# Editing a minibinder against the ATP synthase epsilon chain

The starting design was an 87-residue minibinder that laid its first and third helices across strands and loops of the ATP synthase epsilon chain from Acinetobacter baumannii. Nothing was tested at the bench: all structures and effects on binding were computed.

Target sequence: MATMQCDVVSVKESLYSGAVTMLIAKGAGGELGILPGHAPLVTLLQLGPIRVLLENGTEEIVYVSGGVLEVQPHVVTVLADTAIRADNLDEAAILEARKNAEQLLANQKSDLDSAAALAALAETAAQLETIRKIKNRAQ

Starting design: MDYAEELKRIMKDLAKENPDLEGLYERLLRVFEVIKDKPEELKDAMKTVIVFLKVLAQMAEEKGDTKSAEKFKKMIEKVEKYKKEHQ

Predicted complex (target, then binder):
């Protein structure tokens, strides 16, 4: 089965590095599936899960807070500000963060408070989506 | 210079609706000058600079700014060669 090198890096350190058979991510124009041999591509990533399929048939899922996807025929790179393996996401903390953002939005009177609350809601929604992918995979 | 924080700020600025490509390019060059003396230690930061330059080049091409796109592509080649020579 064909593979490509997949690197998930932050601005100064590598989070993941390994051979994969496919990468699925949310690009700026929608969900992308990248296979080995894909033509060169660079695109911005939306918040959400990145799914990588390994040669042994297992799937790794990583949350990213946005970033850049670079594709070369034999290498795919995800550059993210924050990248967390889905297994390491703390659902209770995420639900608390969502509750706090909802309260801030309900009580705020300025555009700055609204923007911060909306950003927090978007991030927690993407993190919960990522957790659900782990739960659905295990089923 | 805190290059990690500057790279995080550059990533956010790249995501803005109409980013300042020339300004971001100059900021990336300053980051490169800080990190190039320790290329093995800071290889992930070098990779980040290269990826951001590729984003700038693509954005310049999409805007029809072929002069900037060519400048950015030449810098990409230079930084990639530098990184390869110091692996």
């Amino acid at each position: 089965m064909a593979t490509m090198q997949c690197d998930v890096v932050s601005v100064k350190e590598s989070l993941y590095s390994g051979a994969v058979t496919m990468l699925i991510a949310k690009g700026a124009g929608g969900e992308l599936g990248i296979l080995p041999g894909h033509a060169p591509l660079v695109t911005l990533l939306q918040l959400g899960p990145i799914r990588v399929l390994l040669e042994n048939g297992t799937e790794e899922i990583v949350y990213v807070s946005g970033g850049v996807l670079e594709v070369q025929p034999h290498v795919v790179t995800v550059l993210a500000d924050t990248a967390i393996r889905a297994d390491n996401l703390d659902e209770a903390a995420i639900l608390e963060a969502r509750k706090n953002a909802e309260q801030l939005l309900a009580n705020q009177k300025s555009d700055l408070d609204s923007a911060a609350a909306l950003a927090a809601l978007a991030e927690t929604a993407a993190q919960l989506e990522t957790i659900r992918k782990i739960k659905n995979r295990a089923q | 210079m805190d290059y990690a924080e500057e790279l995080k700020r550059i990533m956010k600025d790249l995501a803005k609706e109409n980013p300042d490509l020339e300004g971001l390019y100059e900021r990336l060059l300053r980051v490169f000058e800080v990190i190039k003396d320790k290329p093995e230690e800071l290889k992930d930061a070098m990779k980040t600079v290269i990826v951001f330059l590729k984003v700038l080049a693509q954005m310049a091409e999409e805007k029809g700014d072929t002069k900037s796109a060519e400048k950015f592509k030449k810098m990409i080649e230079k930084v990639e060669k530098y990184k390869k020579e110091h692996q």

Helix 3 supplied most of the interface. In its middle, Thr48, Val51, Phe52 and Val55 covered a hydrophobic patch formed by target Val42, Val68 and Leu79. Around them, binder Lys47 and Lys54 formed salt bridges with target Asp7 and Glu70, while binder Asp44, Thr48 and Gln58 hydrogen-bonded to the target backbone at Ser14, Val11 and Val42, respectively. From helix 1, Leu7 and Lys8 rested against target Val11, and Met11 lay over target Leu79, Ala80 and Asp81.

## Step 1: D44I/A45M

This pair of helix 3 edits was expected to reduce affinity. Binder Asp44 had lain along the target loop from Lys12 to Ser14, and Ala45 had only grazed the target. Isoleucine cannot make a side-chain hydrogen bond, and methionine needs more room than alanine. Either could have mattered, but the variant had no reliable pose, and the starting design remained the running best.

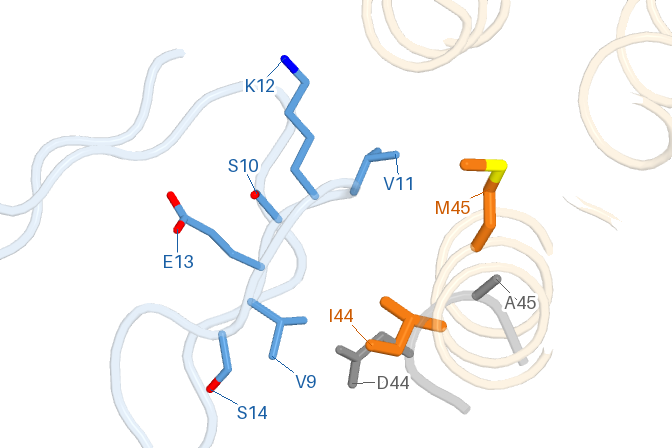
D44I/A45M beside target Val9 to Ser14, with old side chains in gray, new ones in orange and target residues in blue. In every panel, a dashed line is a polar contact in that particular model; the text counts only contacts that most of the models share.

## Step 2: D44L

On its own, D44L was also expected to reduce affinity. Leucine is close to aspartate in shape but has no polar tip, so losing the hydrogen bond to target Ser14 may have been costly in this design. The binder's new placement was too uncertain to confirm that.

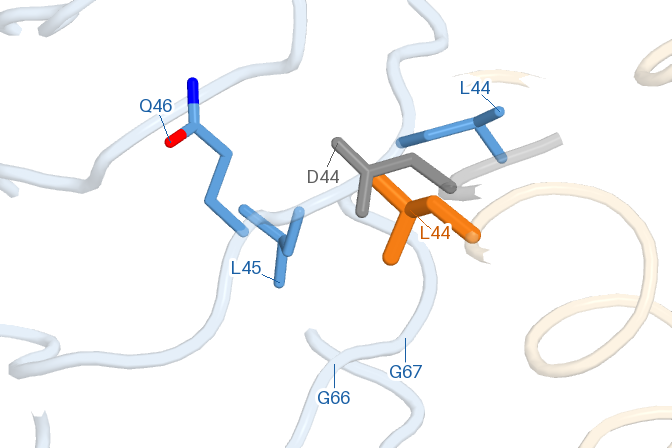
D44L, with the old binder laid onto the new pose, near target Leu44, Leu45, Gln46, Gly66 and Gly67.

## Step 3: V51Y

Reduced affinity was predicted for V51Y, in the middle of helix 3. Binder Val51 had nestled against target Val68 and Leu79, and with tyrosine there the complex could not be placed with confidence. A large ring with a polar hydroxyl probably fitted poorly into a space suited to valine.

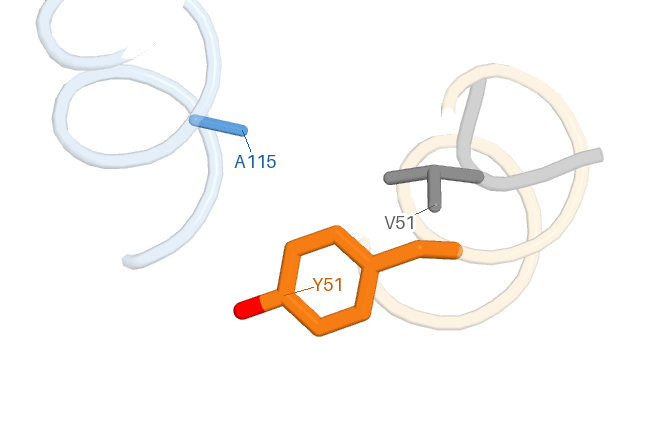
V51Y and target Ala115, with the old binder superimposed on the new pose.

## Step 4: K54R

The K54R edit was expected to reduce affinity. Binder Lys54 had both leaned on target Glu70 and paired with its charge. Arginine kept the positive charge, so its broader, flatter tip may have been the difficulty, although no dependable structure showed this.

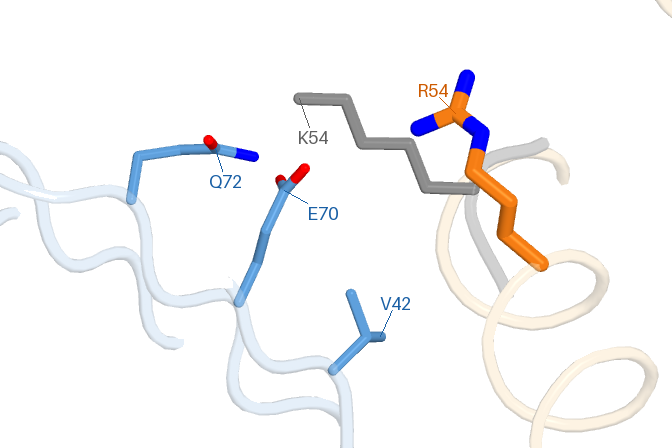
K54R with target Val42, Glu70 and Gln72.

## Step 5: K8Q

In helix 1, K8Q was expected to enhance affinity slightly, and it became the running best. Binder Lys8 had touched target Val11 and Asp81, whereas the neutral glutamine touched only Val11. Elsewhere, binder Met11 reached target Gly67 and binder Phe52 reached target Val68, while binder Asp44 lost its hydrogen bond and its contacts with target Lys12 and Glu13. The gain may have come from a small resettling of the whole binder.

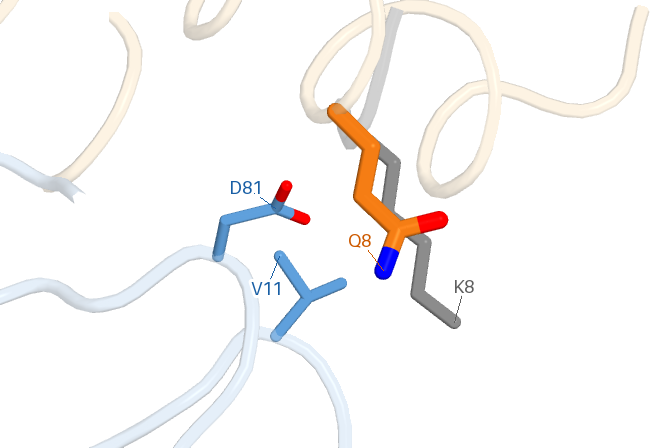
K8Q next to target Val11 and Asp81.

## Step 6: M11R/F52L

Together, M11R and F52L were expected to leave affinity about the same, so the pair was not kept. Binder Met11 had contacted target Gly67, Ala80 and Asp81; arginine traded Ala80 for Val68 and added a salt bridge to Asp81. At binder position 52, leucine met target Leu79 where phenylalanine had met Val68. A useful charge pair and the loss of an aromatic ring may have cancelled out.

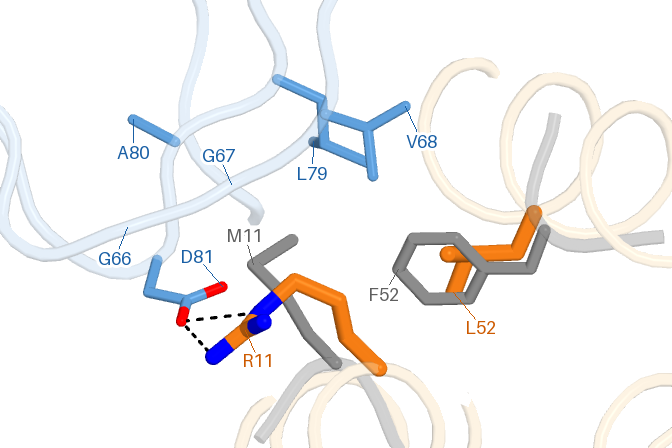
M11R/F52L among target Gly66 to Val68 and Leu79 to Asp81.

## Step 7: M11R

M11R alone was expected to enhance affinity slightly, and it joined K8Q in the running best. The arginine stretched across target Gly66 and Gly67 and formed a salt bridge with Asp81, which methionine could only touch. Glycines leave the backbone exposed, plausibly giving a long side chain a surface to lie on. Comparison with step 6 suggested that F52L had offset this small benefit.

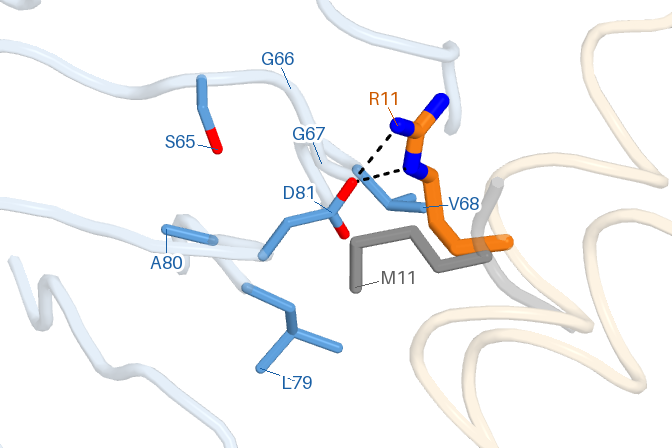
M11R with target Ser65 to Val68 and Leu79 to Asp81.

## Step 8: A4L/R11L

A large reduction in affinity was expected from A4L/R11L. Binder Ala4 had only brushed target Val11, while binder Arg11 had held the salt bridge to target Asp81, which leucine cannot form. That loss was a likely contributor, but without a trustworthy pose or separate edits, extra bulk at position 4 could not be excluded.

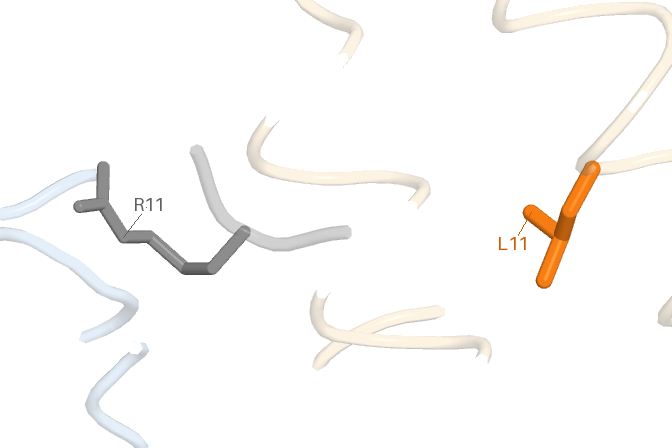
R11L, with the old binder laid onto the new pose and no target residue near enough to draw.

## Step 9: Q8T/L14I

These helix 1 edits were expected to reduce affinity sharply. In the running best, binder Gln8 hydrogen-bonded to the backbone of target Asp81, and binder Leu14 skimmed target Leu44. Threonine may have been too short to keep that bond, and both replacements branch near the backbone, which helices tend to disfavor. No convincing pose emerged to distinguish these explanations.

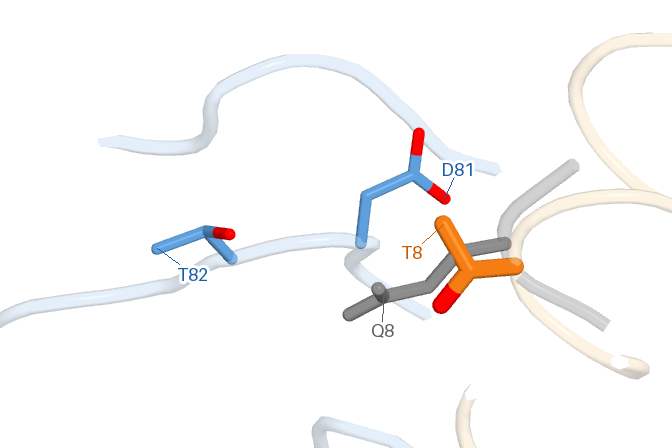
Q8T beside target Asp81 and Thr82.

## Step 10: L7M

With L7M, predicted affinity was greatly reduced. Binder Leu7 had no persistent target contact in the running best, and the methionine variant had no well-defined placement. The contacts did not explain this result.

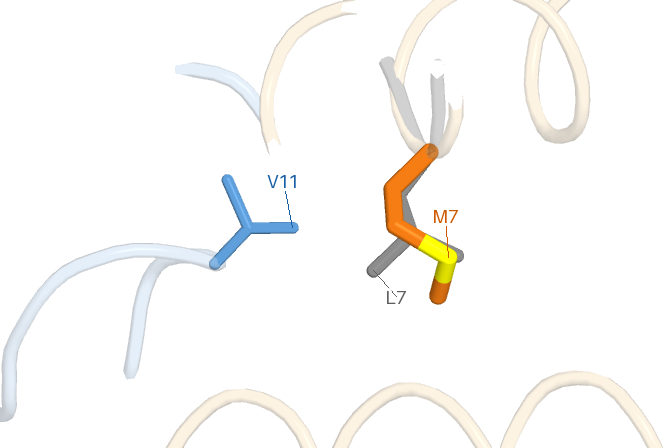
L7M near target Val11.

## Step 11: L7F/A15W

Two aromatic edits, L7F and A15W, were expected to reduce affinity substantially. Binder Leu7 had not been steadily engaged, and Ala15 had just reached target Leu44. The larger rings might have crowded the interface or disturbed the binder's own helices, but the modelled complex was too uncertain to tell.

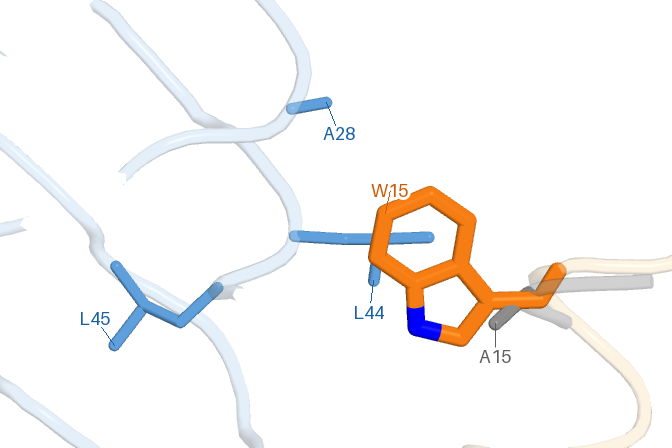
A15W with target Ala28, Leu44 and Leu45.

## Step 12: R11Q/A15I

The prediction for R11Q/A15I was a steep reduction in affinity. Glutamine at binder position 11 stayed polar but gave up the charge that had paired with target Asp81, while isoleucine added bulk near target Leu44. The pose was unreliable, and neither edit could be blamed alone.

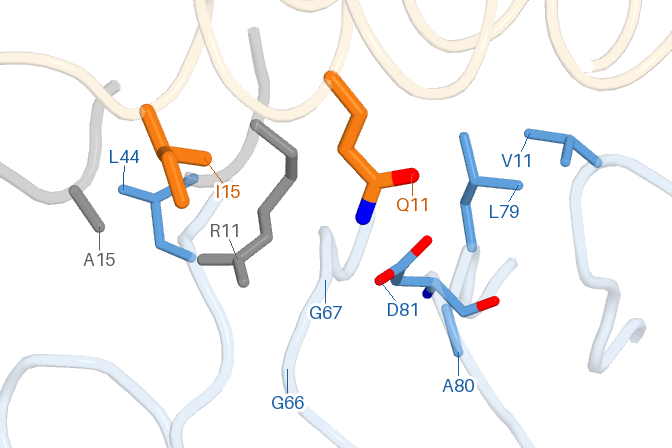
R11Q/A15I with target residues including Leu44, Gly66, Gly67 and Asp81.

## Step 13: Q8R/V55L

Little change in affinity was expected from Q8R/V55L, and the running best stood. Binder Arg8 found no lasting contact to replace the glutamine's hydrogen bond to target Asp81. Binder Leu55 reached target Val42, Thr43 and Leu44 in place of Val68, while binder Val51 lost touch with target Leu79. New packing may have roughly balanced what was lost.

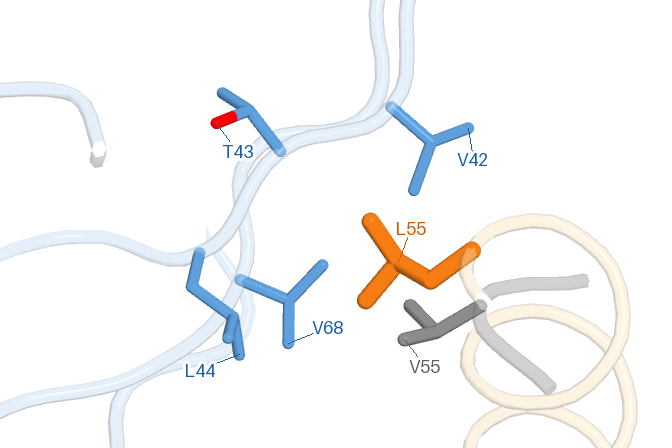
V55L among target Val42, Thr43, Leu44 and Val68.

## Step 14: R11S/K12H

R11S/K12H was expected to reduce affinity by a wide margin. It replaced two positive side chains near target Asp81: binder Arg11, its salt-bridge partner, and Lys12, a marginal neighbor. Serine was probably also too short to cover target Gly66 and Gly67, though no credible pose was available to check.

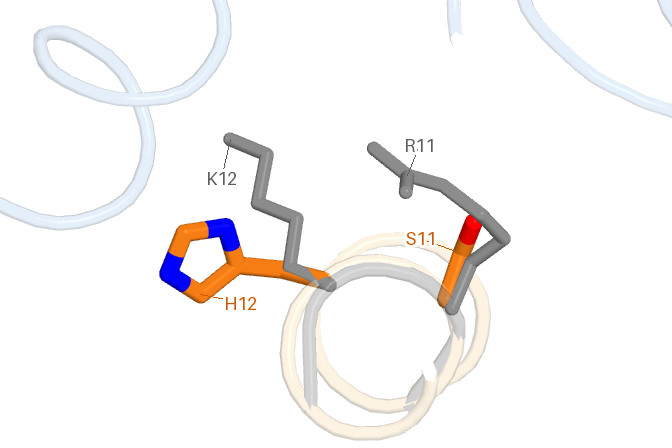
R11S/K12H, with the old binder overlaid on the new pose and no target residue within drawing range.

## Step 15: K47R/Q58V

On helix 3, K47R/Q58V was expected to reduce affinity. Binder Lys47 had made only glancing contact with target Glu70 and Thr77, whereas arginine settled on Thr77 and formed a salt bridge with target Asp7. Binder Val58, however, lost both the packing and the hydrogen bond that glutamine had made with target Val42. That loss seemingly outweighed the new charge pair.

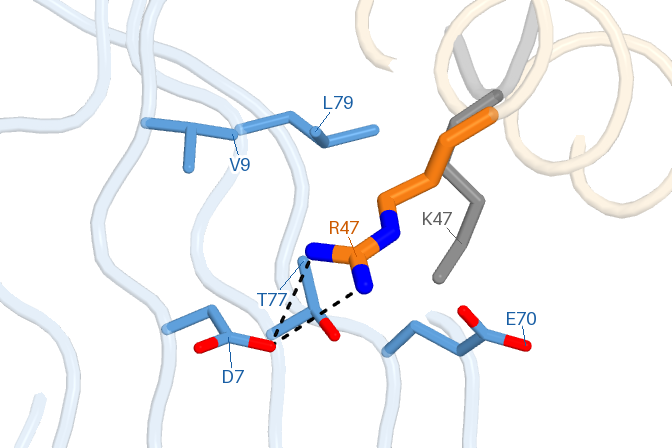
K47R with target Asp7, Val9, Glu70, Thr77 and Leu79.

## Step 16: Q8Y/R11Q

Much reduced affinity was expected for Q8Y/R11Q. Binder Gln8 had held the backbone of target Asp81, and binder Arg11 had held its side chain. Replacing both probably loosened helix 1 from this loop, although the variant's position could not be established.

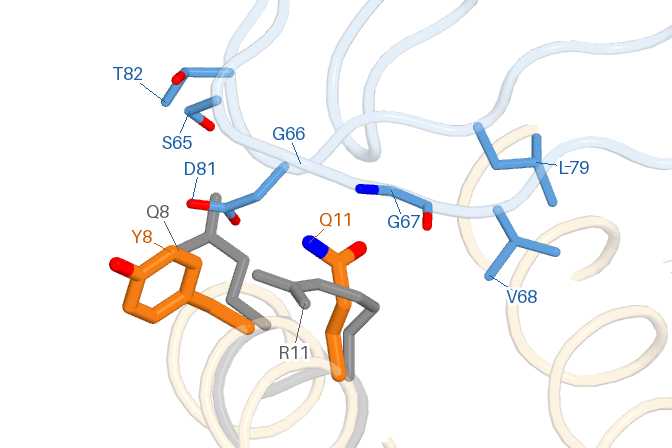
Q8Y/R11Q near target Ser65 to Val68, Leu79, Asp81 and Thr82.

## Step 17: Q58W

The single edit Q58W was expected to reduce affinity greatly. The slim, flexible side chain of binder Gln58 had reached the backbone of target Val42. Tryptophan can also donate a hydrogen bond, but its rigid rings probably could not adopt the same geometry, and no firm pose was found.

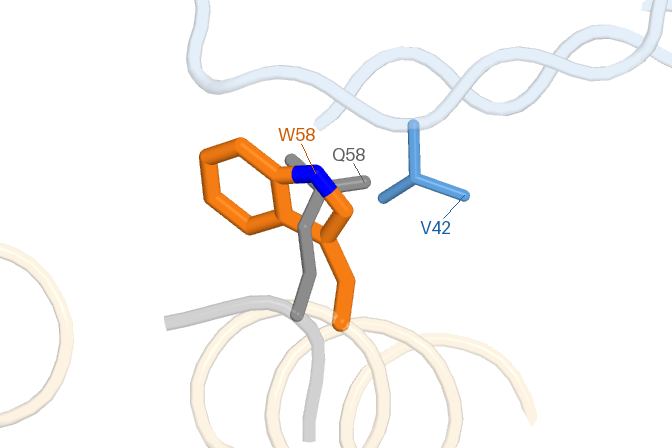
Q58W beside target Val42.

## Step 18: K47H/Q58M

For K47H/Q58M, the expected reduction in affinity was large. Histidine shortened a binder side chain that had only lightly met target Glu70 and Thr77. Methionine resembled glutamine in size but lacked the amide that had bonded to target Val42. The pose was doubtful and the edits were not separated, but the result agreed with the other replacements of Gln58.

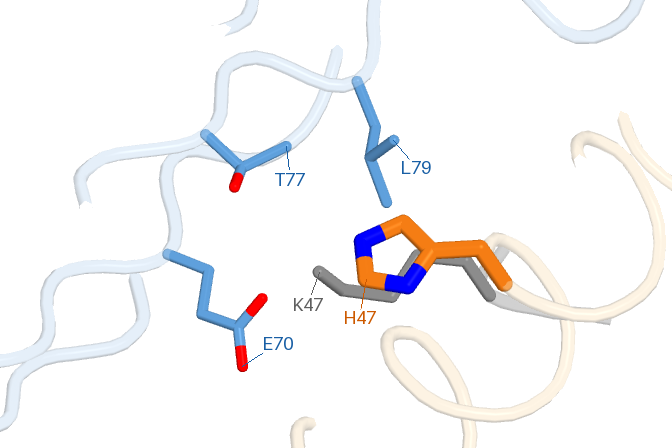
K47H with target Glu70, Thr77 and Leu79.

## Step 19: D37E/D44L

D37E/D44L was expected to enhance affinity greatly, and it became the running best. Binder position 37, in helix 2, had no stable target contact before or after. Binder Asp44 had by now lost its hold as well, whereas leucine there packed against target Val9, Val11, Lys12 and Glu13. Binder Lys54 also gained contact with target Val42.

Leucine plausibly suited the two valines and the carbon stems of the charged residues. Yet D44L had reduced predicted affinity in step 2, when the aspartate still had a hydrogen bond to lose. The earlier helix 1 edits, the accompanying D37E, or both may have made the difference, so the gain could only be assigned to the pair.

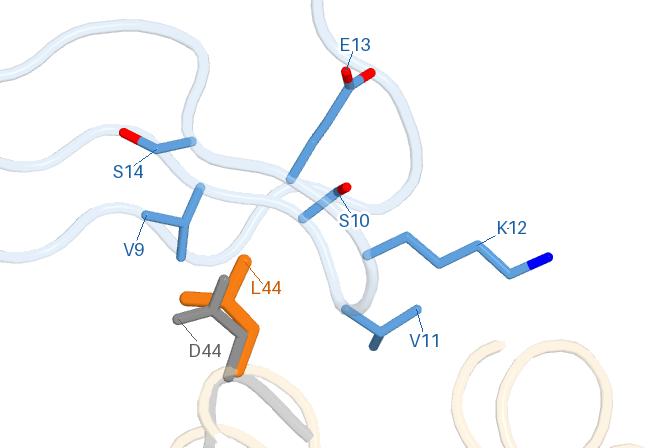
D44L against target Val9 to Ser14.

## The final design

The best design overall carried K8Q/M11R/D37E/D44L, edits that together were expected to enhance affinity greatly over the start. Its interface was predicted with confidence.

Final sequence: MDYAEELQRIRKDLAKENPDLEGLYERLLRVFEVIKEKPEELKLAMKTVIVFLKVLAQMAEEKGDTKSAEKFKKMIEKVEKYKKEHQ

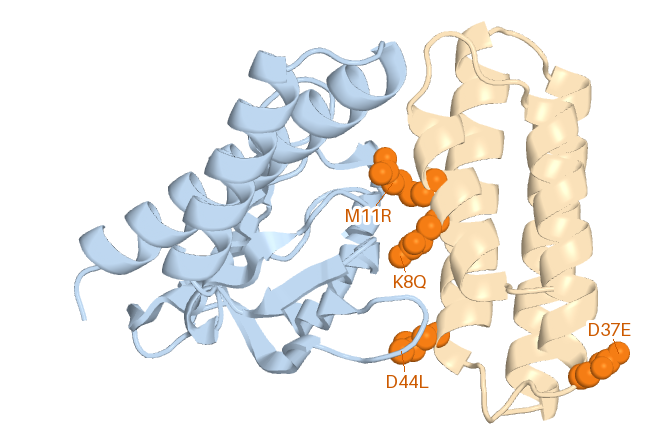
The whole final complex, with the target in pale blue, the binder in pale orange and side chains that differ from the start as orange spheres.

## What this target wants from a binder

The predictions favored a hydrophobic center, with binder Val51, Phe52 and Val55 covering target Val42, Val68 and Leu79, and binder Leu7 and Thr48 against target Val11. Leucine at binder position 44 extended that surface to target Val9 and the adjoining loop, but was favored only in the design that also carried Gln8, Arg11 and Glu37.

Around the center, they favored long polar side chains with specific partners: glutamines at binder positions 8 and 58 for the backbones of target Asp81 and Val42, arginine at 11 for the charge of target Asp81, and lysines at 47 and 54 for target Glu70.

They disfavored designs that replaced Arg11 with an uncharged residue, gave up Gln58, or brought large rings to positions 7, 15 or 51, though many of those edits came in pairs. Even the mild-looking L7M and K54R reduced predicted affinity, so leucine and lysine remained the preferred choices at those positions.